Editing a nanobody against a DUF6634 family protein

The target is a DUF6634 family protein from Alphaproteobacteria, possibly just one domain of it.

Target sequence: MARRYTTELVSLYNQALDAVEQRDKFDLGAAPVLTGYVSVKVPTGRIFMFGNATDHPLLGNTLISTSDLVWLDHDVKIARTVSRFYRIEAKADFPKGSLVAAGYLWGRVLGDEELQCMLRENADRFRKLMN

Starting nanobody (VHH): QVQLVESGGGLVQPGGSLRLSCAASGFTSIILNMGWYRQAPGKQRELVARFNVLGGTNYADSVKGRFTISGDNAKNTVYLQMNSLKPEDTAVYYCNARAGRPGYDDIQEDYWGQGTQVTVSS

Folding the sequences together gives this model.
């Protein structure tokens, strides 16, 4: 199979992993809020979130989808995408594997346990690709 | 490449019904909004019906109660069921999708189909 990930994505993913490791150095209280969020795996195997953003630095207050999800911690209610940290609130109540009403969300909703497993696998994969 | 392909337009008499279809392909990110716009000659393109990924719907006042937007995930297709058609519904109907660019959370783009003609006349 041809390359699955661009050199840019590998670099951004690893920068996000570094940011997670050094998250105490960031003002996470200033991060935009993603309310009613859902984590979704699309057919390419990539993981994204969508939800209602508040105080997004470029998009404002609106429904968004994120860049690739890198890390999410339900206890501290913080997520990291390749682009930025988000504070997360009020996860949407969608059944595992459901397709959203849009009909074109050709991915599936991930439950919490599967999401963490896949994020861990991705972190290992992207660290190896950097080296 | 991203493609939106409309079908189902045609000539129908007043009071009739039509079902428009929009087949989507090539999207590699989440579609946030999807819907239908229409444009009559000499007029600006206007929203007809739209839904978002969270299940919210929005209809133009002129079509409420007559038109219904829906989707079929197995076929990657969105539909517009148009009932009780009036001559004023005559227009080219365009499918629209708004989606993020893969790998970015600060770029959202609109994609448009080529349009399908709906003509309502005696």
């Amino acid at each position: 199979m041809a390359r699955r990930y661009t050199t840019e994505l590998v670099s951004l993913y690893n920068q996000a992993l570094d940011a997670v490791e050094q998250r105490d150095k960031f003002d996470l209280g200033a991060a935009p809020v993603l309310t009613g969020y859902v984590s979704v795996k699309v057919p390419t195997g990539r993981i994204f979130m969508f939800g209602n953003a508040t105080d997004h630095p470029l998009l404002g207050n609106t429904l968004i989808s994120t860049s690739d999800l890198v890390w999410l911690d339900h206890d501290v209610k913080i997520a990291r995408t390749v682009s930025r940290f988000y504070r997360i609130e009020a996860k949407a109540d969608f059944p595992k594997g459901s397709l959203v009403a849009a009909g074109y969300l050709w991915g599936r909703v991930l439950g919490d346990e599967e999401l963490q497993c896949m994020l861990r696998e991705n972190a290992d994969r992207f660290r190896k690709l950097m080296n | 490449q991203v493609q939106l392909v409309e079908s189902g337009g045609g000539l129908v008499q007043p009071g009739g019904s039509l079902r428009l279809s929009c087949a989507a392909s090539g999207f590699t990110s989440i579609i946030l909004n999807m819907g239908w716009y229409r444009q009559a000659p000499g007029k600006q393109r206007e929203l007809v019906a739209r839904f978002n990924v969270l299940g919210g719907t929005n209809y133009a006042d002129s079509v409420k109660g007559r038109f219904t937007i829906s989707g079929d995930n197995a076929k990657n297709t969105v539909y517009l069921q148009m009932n009780s058609l009036k001559p004023e519904d005559t227009a080219v109907y365009y499918c629209n999708a708004r989606a993020g660019r893969p790998g970015y959370d600060d770029i959202q783009e609109d994609y448009w189909g080529q349009g399908t003609q709906v003509t309502v006349s005696s």

Numbering runs sequentially along each chain, without an antibody scheme. The target's site includes hydrophobic strand residues such as F50, L63, I64, A102 and L105, a polar group of H56, T66, S83, R84 and Y86, and a loop carrying G103 and Y104. All structures and binding outcomes here are computed estimates, and none has been measured. Each candidate makes one edit to the binder and is compared with the parent, the best design so far.

Problem 1. In the binder's CDR3, D105 forms a salt bridge with target R84, hydrogen bonds to S83 and Y86, and a backbone hydrogen bond to H56, while resting against T66 and S67. Is D105E likely to harm binding?

Solution. Yes, it is predicted to be harmful, and the parent stays. The candidate cannot be placed reliably on the target. Glutamate keeps the charge but is one methylene longer, which probably carries the carboxylate out of register with its partners.

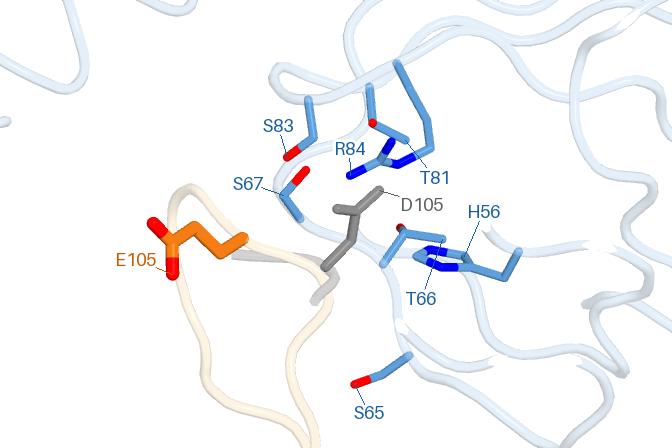
D105E beside target H56, T66, S83 and R84, with the old side chain gray, the new one orange and target residues blue. Each close-up shows one of several predicted models, with close polar atoms joined by dashes; only those that persist from model to model count as bonds in the text.

Problem 2. Binder T28, in CDR1, has no lasting contact with the target. Does predicted binding get worse or better with T28N?

Solution. Better, most likely, and T28N is carried forward. The asparagine only grazes target Y104. Meanwhile binder F27 loses its contact with target W106, binder I31 with target Y104, and binder V53 with target L63. These changes do not explain the gain.

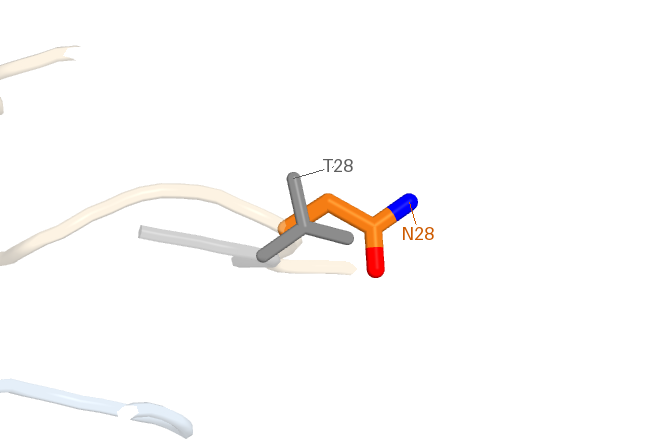
T28N, with the old binder overlaid on the new pose and no target residue near enough to draw.

Problem 3. Binder E109, in CDR3, makes no consistent contact with the target. How does E109Y compare with the parent in predicted affinity?

Solution. It is predicted to outperform the parent and takes its place. The tyrosine also stays clear of the target. However, binder D105 trades its backbone hydrogen bond to target H56 for side-chain hydrogen bonding and packing there, and binder D106 eases off target L58. The benefit may be indirect, through the shape or charge of CDR3.

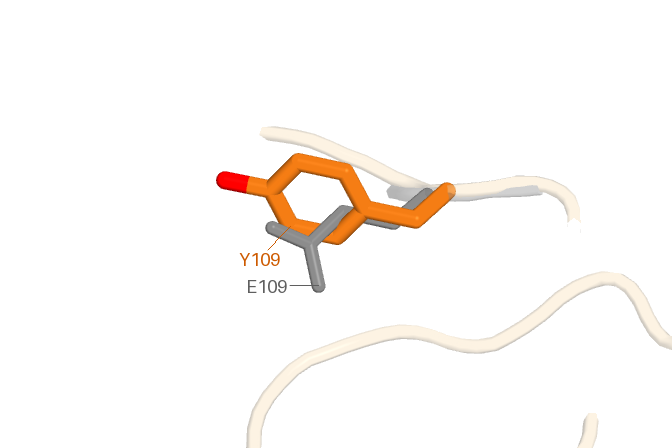
E109Y, with no target residue near enough to draw.

Problem 4. Binder L32, in CDR1, nestles against target F50, L63, I64 and S65. Does L32S sacrifice predicted binding strength?

Solution. Yes, a great deal of predicted strength is lost, and the edit is dropped. No dependable binding arrangement emerges. A small, polar serine probably leaves uncovered the largely hydrophobic strand surface that leucine fits.

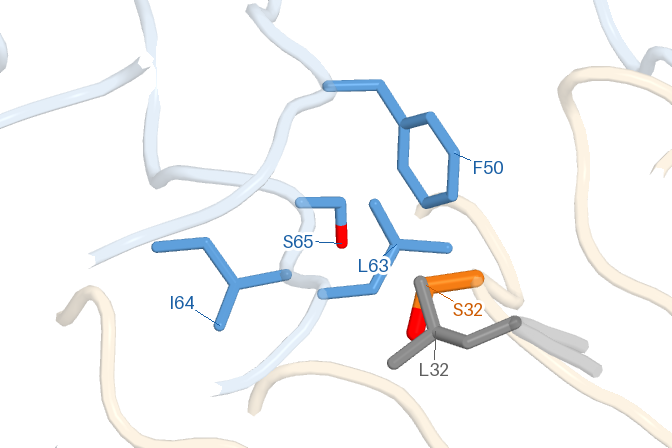
L32S beside target F50, L63, I64 and S65.

Problem 5. Binder S29, in CDR1, brushes target Y104. Is S29F likely to harm binding?

Solution. No, it is predicted to help, and S29F joins the parent. The phenylalanine lies against target G103, while binder L32 loses its contact with target L63. Glycine leaves the backbone exposed for a ring to rest on, though this contact need not be the cause of the gain.

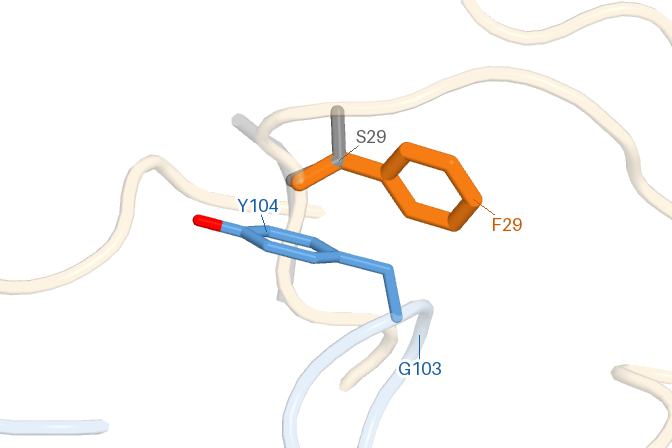
S29F beside target G103 and Y104.

Problem 6. Binder R98, at the base of CDR3, has only a glancing contact with target T62. Does predicted binding get worse or better with R98K?

Solution. Most likely neither, so the parent keeps arginine. Lysine preserves the positive charge but makes no lasting contact with the target, which suggests that the touch on T62 contributes little.

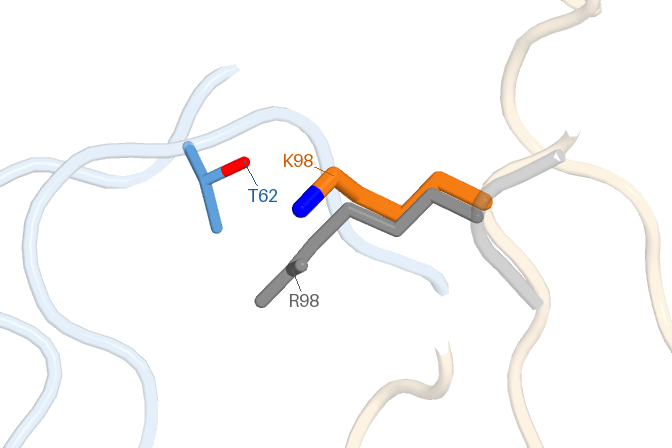
R98K beside target T62.

Problem 7. In the current parent, binder L32 sits against target F50, I64 and S65. How does L32M compare in predicted affinity?

Solution. It is predicted to fall far short, and leucine stays. The candidate has no trustworthy placement on the target. Methionine is hydrophobic, but longer, unbranched and more flexible. Together with the serine result, this suggests that the spot needs leucine's shape as well as its nonpolar character.

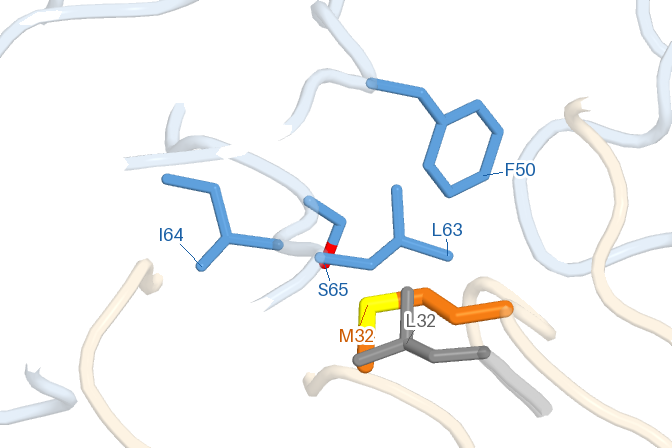
L32M beside target F50, L63, I64 and S65.

Problem 8. Binder R101, in CDR3, does not engage the target in any sustained way. Does R101P sacrifice predicted binding strength?

Solution. Yes, predicted strength falls, and the edit is set aside. Proline makes no lasting contact either. Binder D105 reverts to a backbone hydrogen bond with target H56, losing its side-chain contacts there, and binder D106 returns to target L58. This reverses the changes that came with E109Y, so proline's constrained backbone may favor a less suitable loop shape.

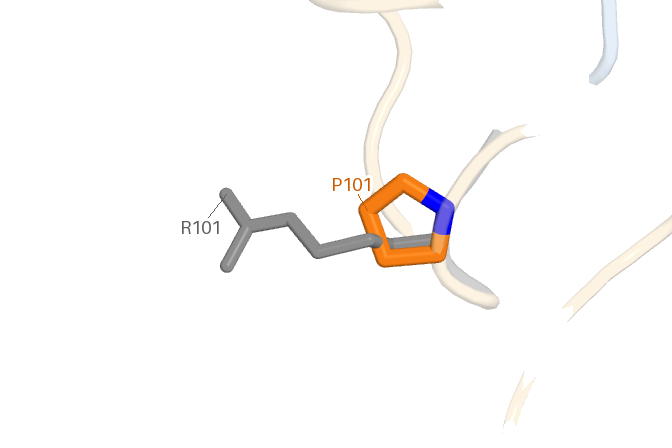
R101P, with no target residue near enough to draw.

Problem 9. The binder has its own G103, in CDR3, which lightly touches target R46, F48, T66, S67 and D68. Is G103D likely to harm binding?

Solution. Yes, it is predicted to be very harmful, and glycine is kept. The aspartate gains a salt bridge with target R46, but the binder shifts. Binder I30 picks up target F48 and loses L105, binder V53 leaves target A102, and binder D105 loses its hydrogen bond to target H56. Accommodating a side chain here apparently costs more than the salt bridge returns.

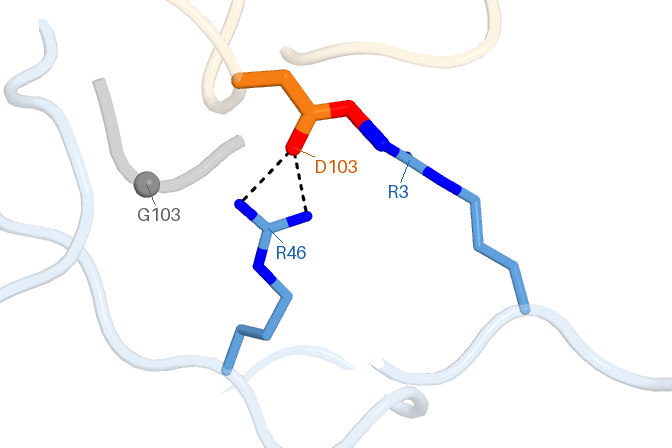
G103D near target R3 and R46, with the old binder overlaid on the new pose.

Problem 10. Binder I30, in CDR1, fits against target F50, S65, A102 and L105. Does predicted binding get worse or better with I30Y?

Solution. Worse, most likely, so isoleucine remains. Tyrosine keeps those partners and adds target F48, but binder F29 comes away from target G103 and binder L54 from target F94. The larger ring may gain its extra reach by unseating other parts of the interface.

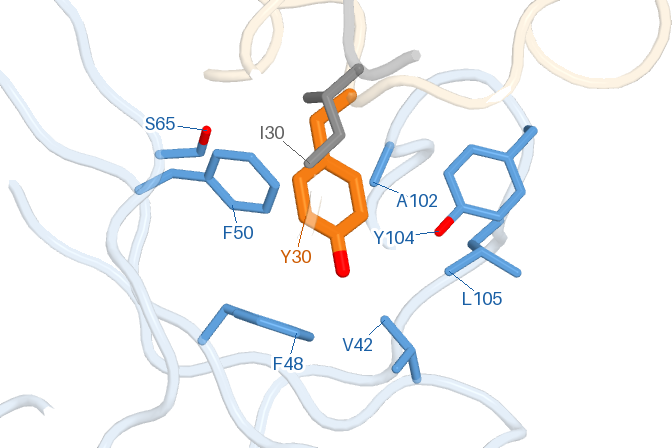
I30Y among target F48, F50, S65, A102 and L105.

Problem 11. Binder I107, in CDR3, just skims target L59. How does I107P compare with the parent in predicted affinity?

Solution. It is predicted to fall far below the parent and is discarded. Its position on the target becomes uncertain. So faint a contact hardly explains the loss. Proline removes a backbone NH and restricts the chain, perhaps distorting the stretch between binder D105 and Q108, both of which hydrogen bond to the target.

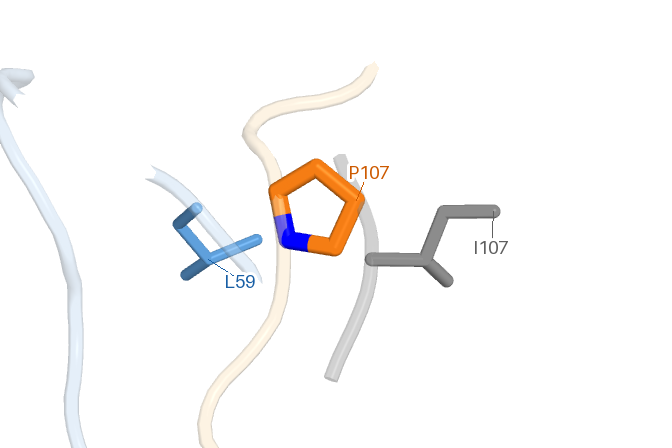
I107P beside target L59.

Problem 12. Binder D106, in CDR3, makes slight contact with target L58 and L59. Does D106F sacrifice predicted binding strength?

Solution. Yes, predicted strength drops steeply, and the parent stands. No credible complex is obtained. Leucines might seem good neighbors for phenylalanine, but the ring may be too bulky beside binder D105, or the aspartate may help shape the loop. The contacts cannot distinguish these explanations.

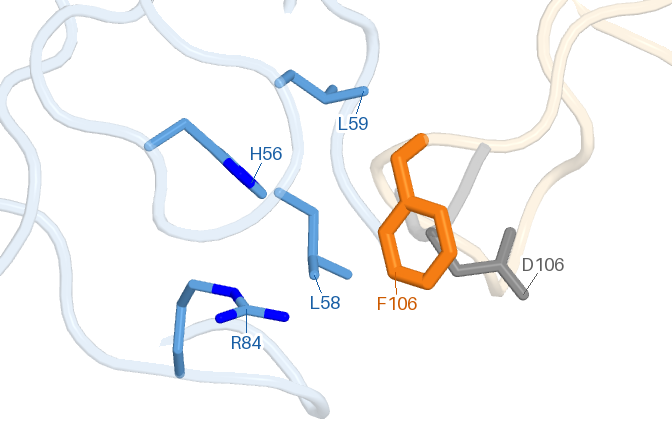
D106F near target H56, L58, L59 and R84.

Problem 13. Binder G103 still lies at the edge of contact with target R46, F48, T66, S67 and D68. Is G103V likely to harm binding?

Solution. Yes, severe harm is predicted, and the edit is rejected. The candidate finds no reliable fit. Valine is uncharged, so the trouble with aspartate is probably more than a matter of charge. Both add bulk and limit the backbone angles available to glycine.

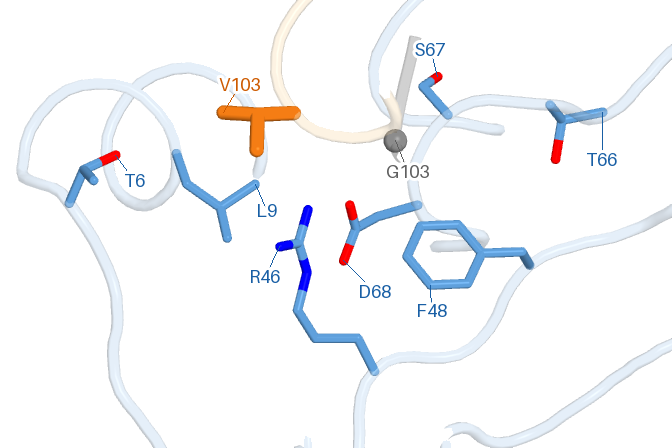
G103V near target R46, F48, T66, S67 and D68.

Problem 14. Binder F29, in CDR1, rests on the target's G103. Does predicted binding get worse or better with F29E?

Solution. Most likely neither, and the parent keeps phenylalanine. Glutamate only brushes target A102, G103 and Y104. Since a charged chain does about as well as a ring, the earlier gain probably does not depend on aromatic packing. The contacts leave it unclear why serine is less favored.

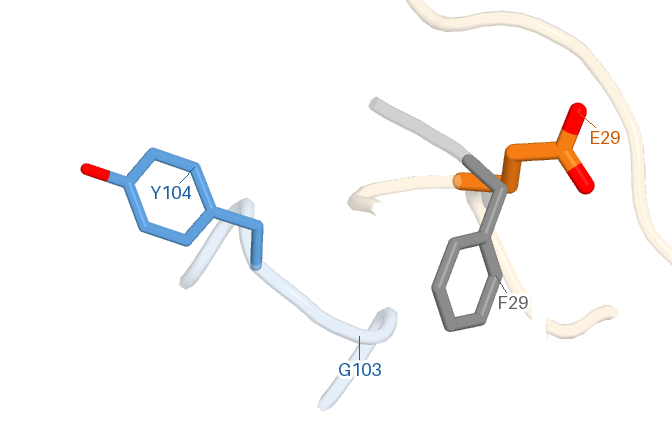
F29E beside target G103 and Y104.

Problem 15. Consider binder G103 again, with its faint contacts to target R46, F48 and T66 through D68. How does G103A compare with the parent in predicted affinity?

Solution. It is predicted to trail far behind, so glycine stays. Alanine merely grazes target S67. Binder F29 loses target G103, binder I30 loses target A102, and binder D105 no longer presses against target H56. Even a methyl group is costly, suggesting that the loop needs either the space or the backbone freedom that glycine provides.

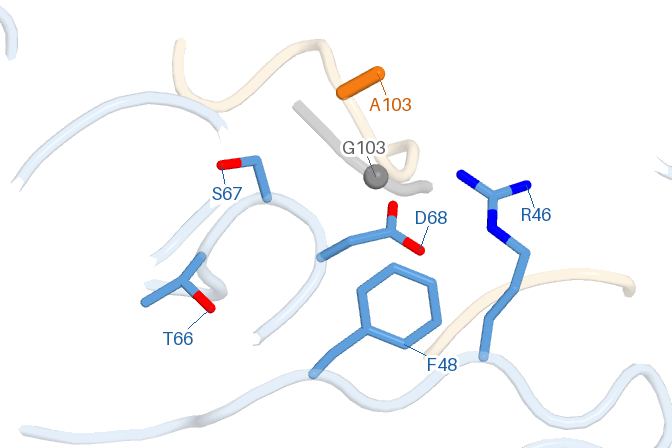
G103A near target R46, F48, T66, S67 and D68.

Problem 16. Binder N52, in CDR2, leans against target L63. Does N52V sacrifice predicted binding strength?

Solution. Yes, the predicted loss is large, and asparagine is retained. The binding arrangement becomes unreliable. A hydrophobic side chain ought to suit a leucine, so that contact does not explain the result. Asparagine may help shape CDR2 in a way that branched, nonpolar valine cannot.

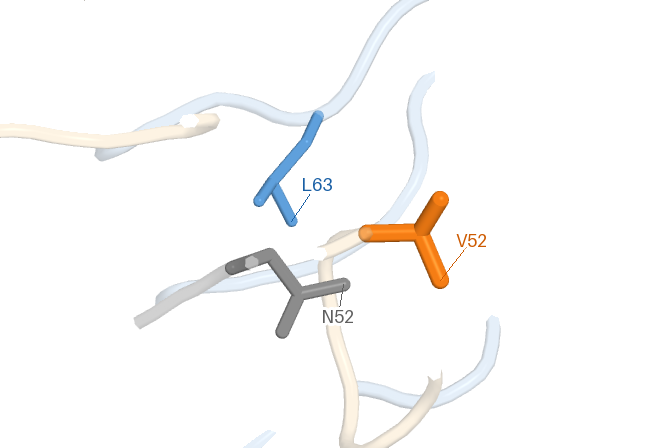
N52V beside target L63, with the variant overlaid on the parent's pose.

Problem 17. Binder D105 now hydrogen bonds to target H56, S83 and Y86, lies against H56 and T66, and keeps its salt bridge with R84. Is D105E likely to harm binding in this parent?

Solution. Yes, a large loss is predicted, and aspartate stays. Once more the candidate cannot be positioned with any certainty. With glutamate disfavored in both parents, this polar site appears to select for side-chain length, and negative charge alone is not enough.

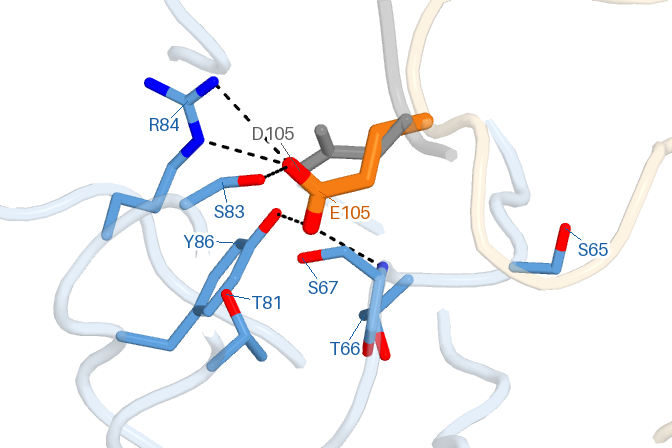
D105E near target T66, S67, S83, R84 and Y86.

The best design overall carries T28N, S29F and E109Y. It is predicted to bind far better than the starting nanobody, although its modelled interface is only moderately confident.

Final sequence: QVQLVESGGGLVQPGGSLRLSCAASGFNFIILNMGWYRQAPGKQRELVARFNVLGGTNYADSVKGRFTISGDNAKNTVYLQMNSLKPEDTAVYYCNARAGRPGYDDIQYDYWGQGTQVTVSS

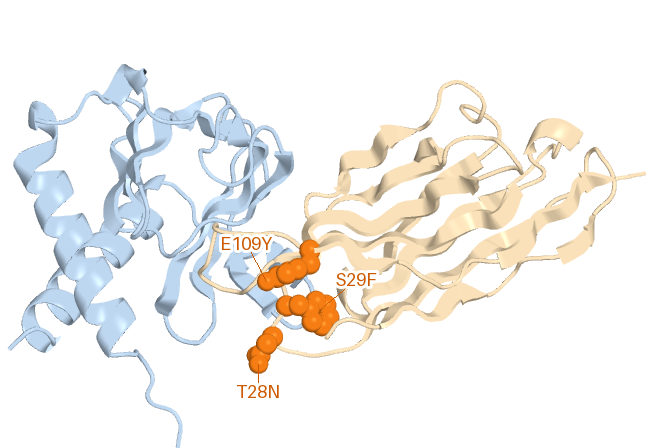
The final complex, with the target pale blue, the binder pale orange and side chains that differ from the start as orange spheres.

The predictions favor a binder that fits both a hydrophobic surface and a polar site on this target. Around target F50, they prefer branched aliphatic side chains: isoleucine at binder position 30, reaching target A102 and L105, and leucine at 32, reaching target I64. Binder V53 and L54 also cover this surface, though neither is varied here. At target H56, S83, R84 and Y86, they favor the short carboxylate of binder D105. Binder Q108, also untested, adds a hydrogen bond to the backbone of target L63.

Around these anchors, the predictions favor keeping binder N52, G103, D106 and I107, probably for loop shape or fit. Gains come at the margins, with asparagine at binder position 28, tyrosine at 109 and phenylalanine at 29, where glutamate does about as well. Position 98 accepts arginine or lysine. The changes to avoid are a longer acid at 105, a side chain at 103, proline at 101 or 107, an aromatic ring at 30 or 106, valine at 52, and serine or methionine at 32. An added contact or salt bridge is not favored when it disturbs the rest of the interface.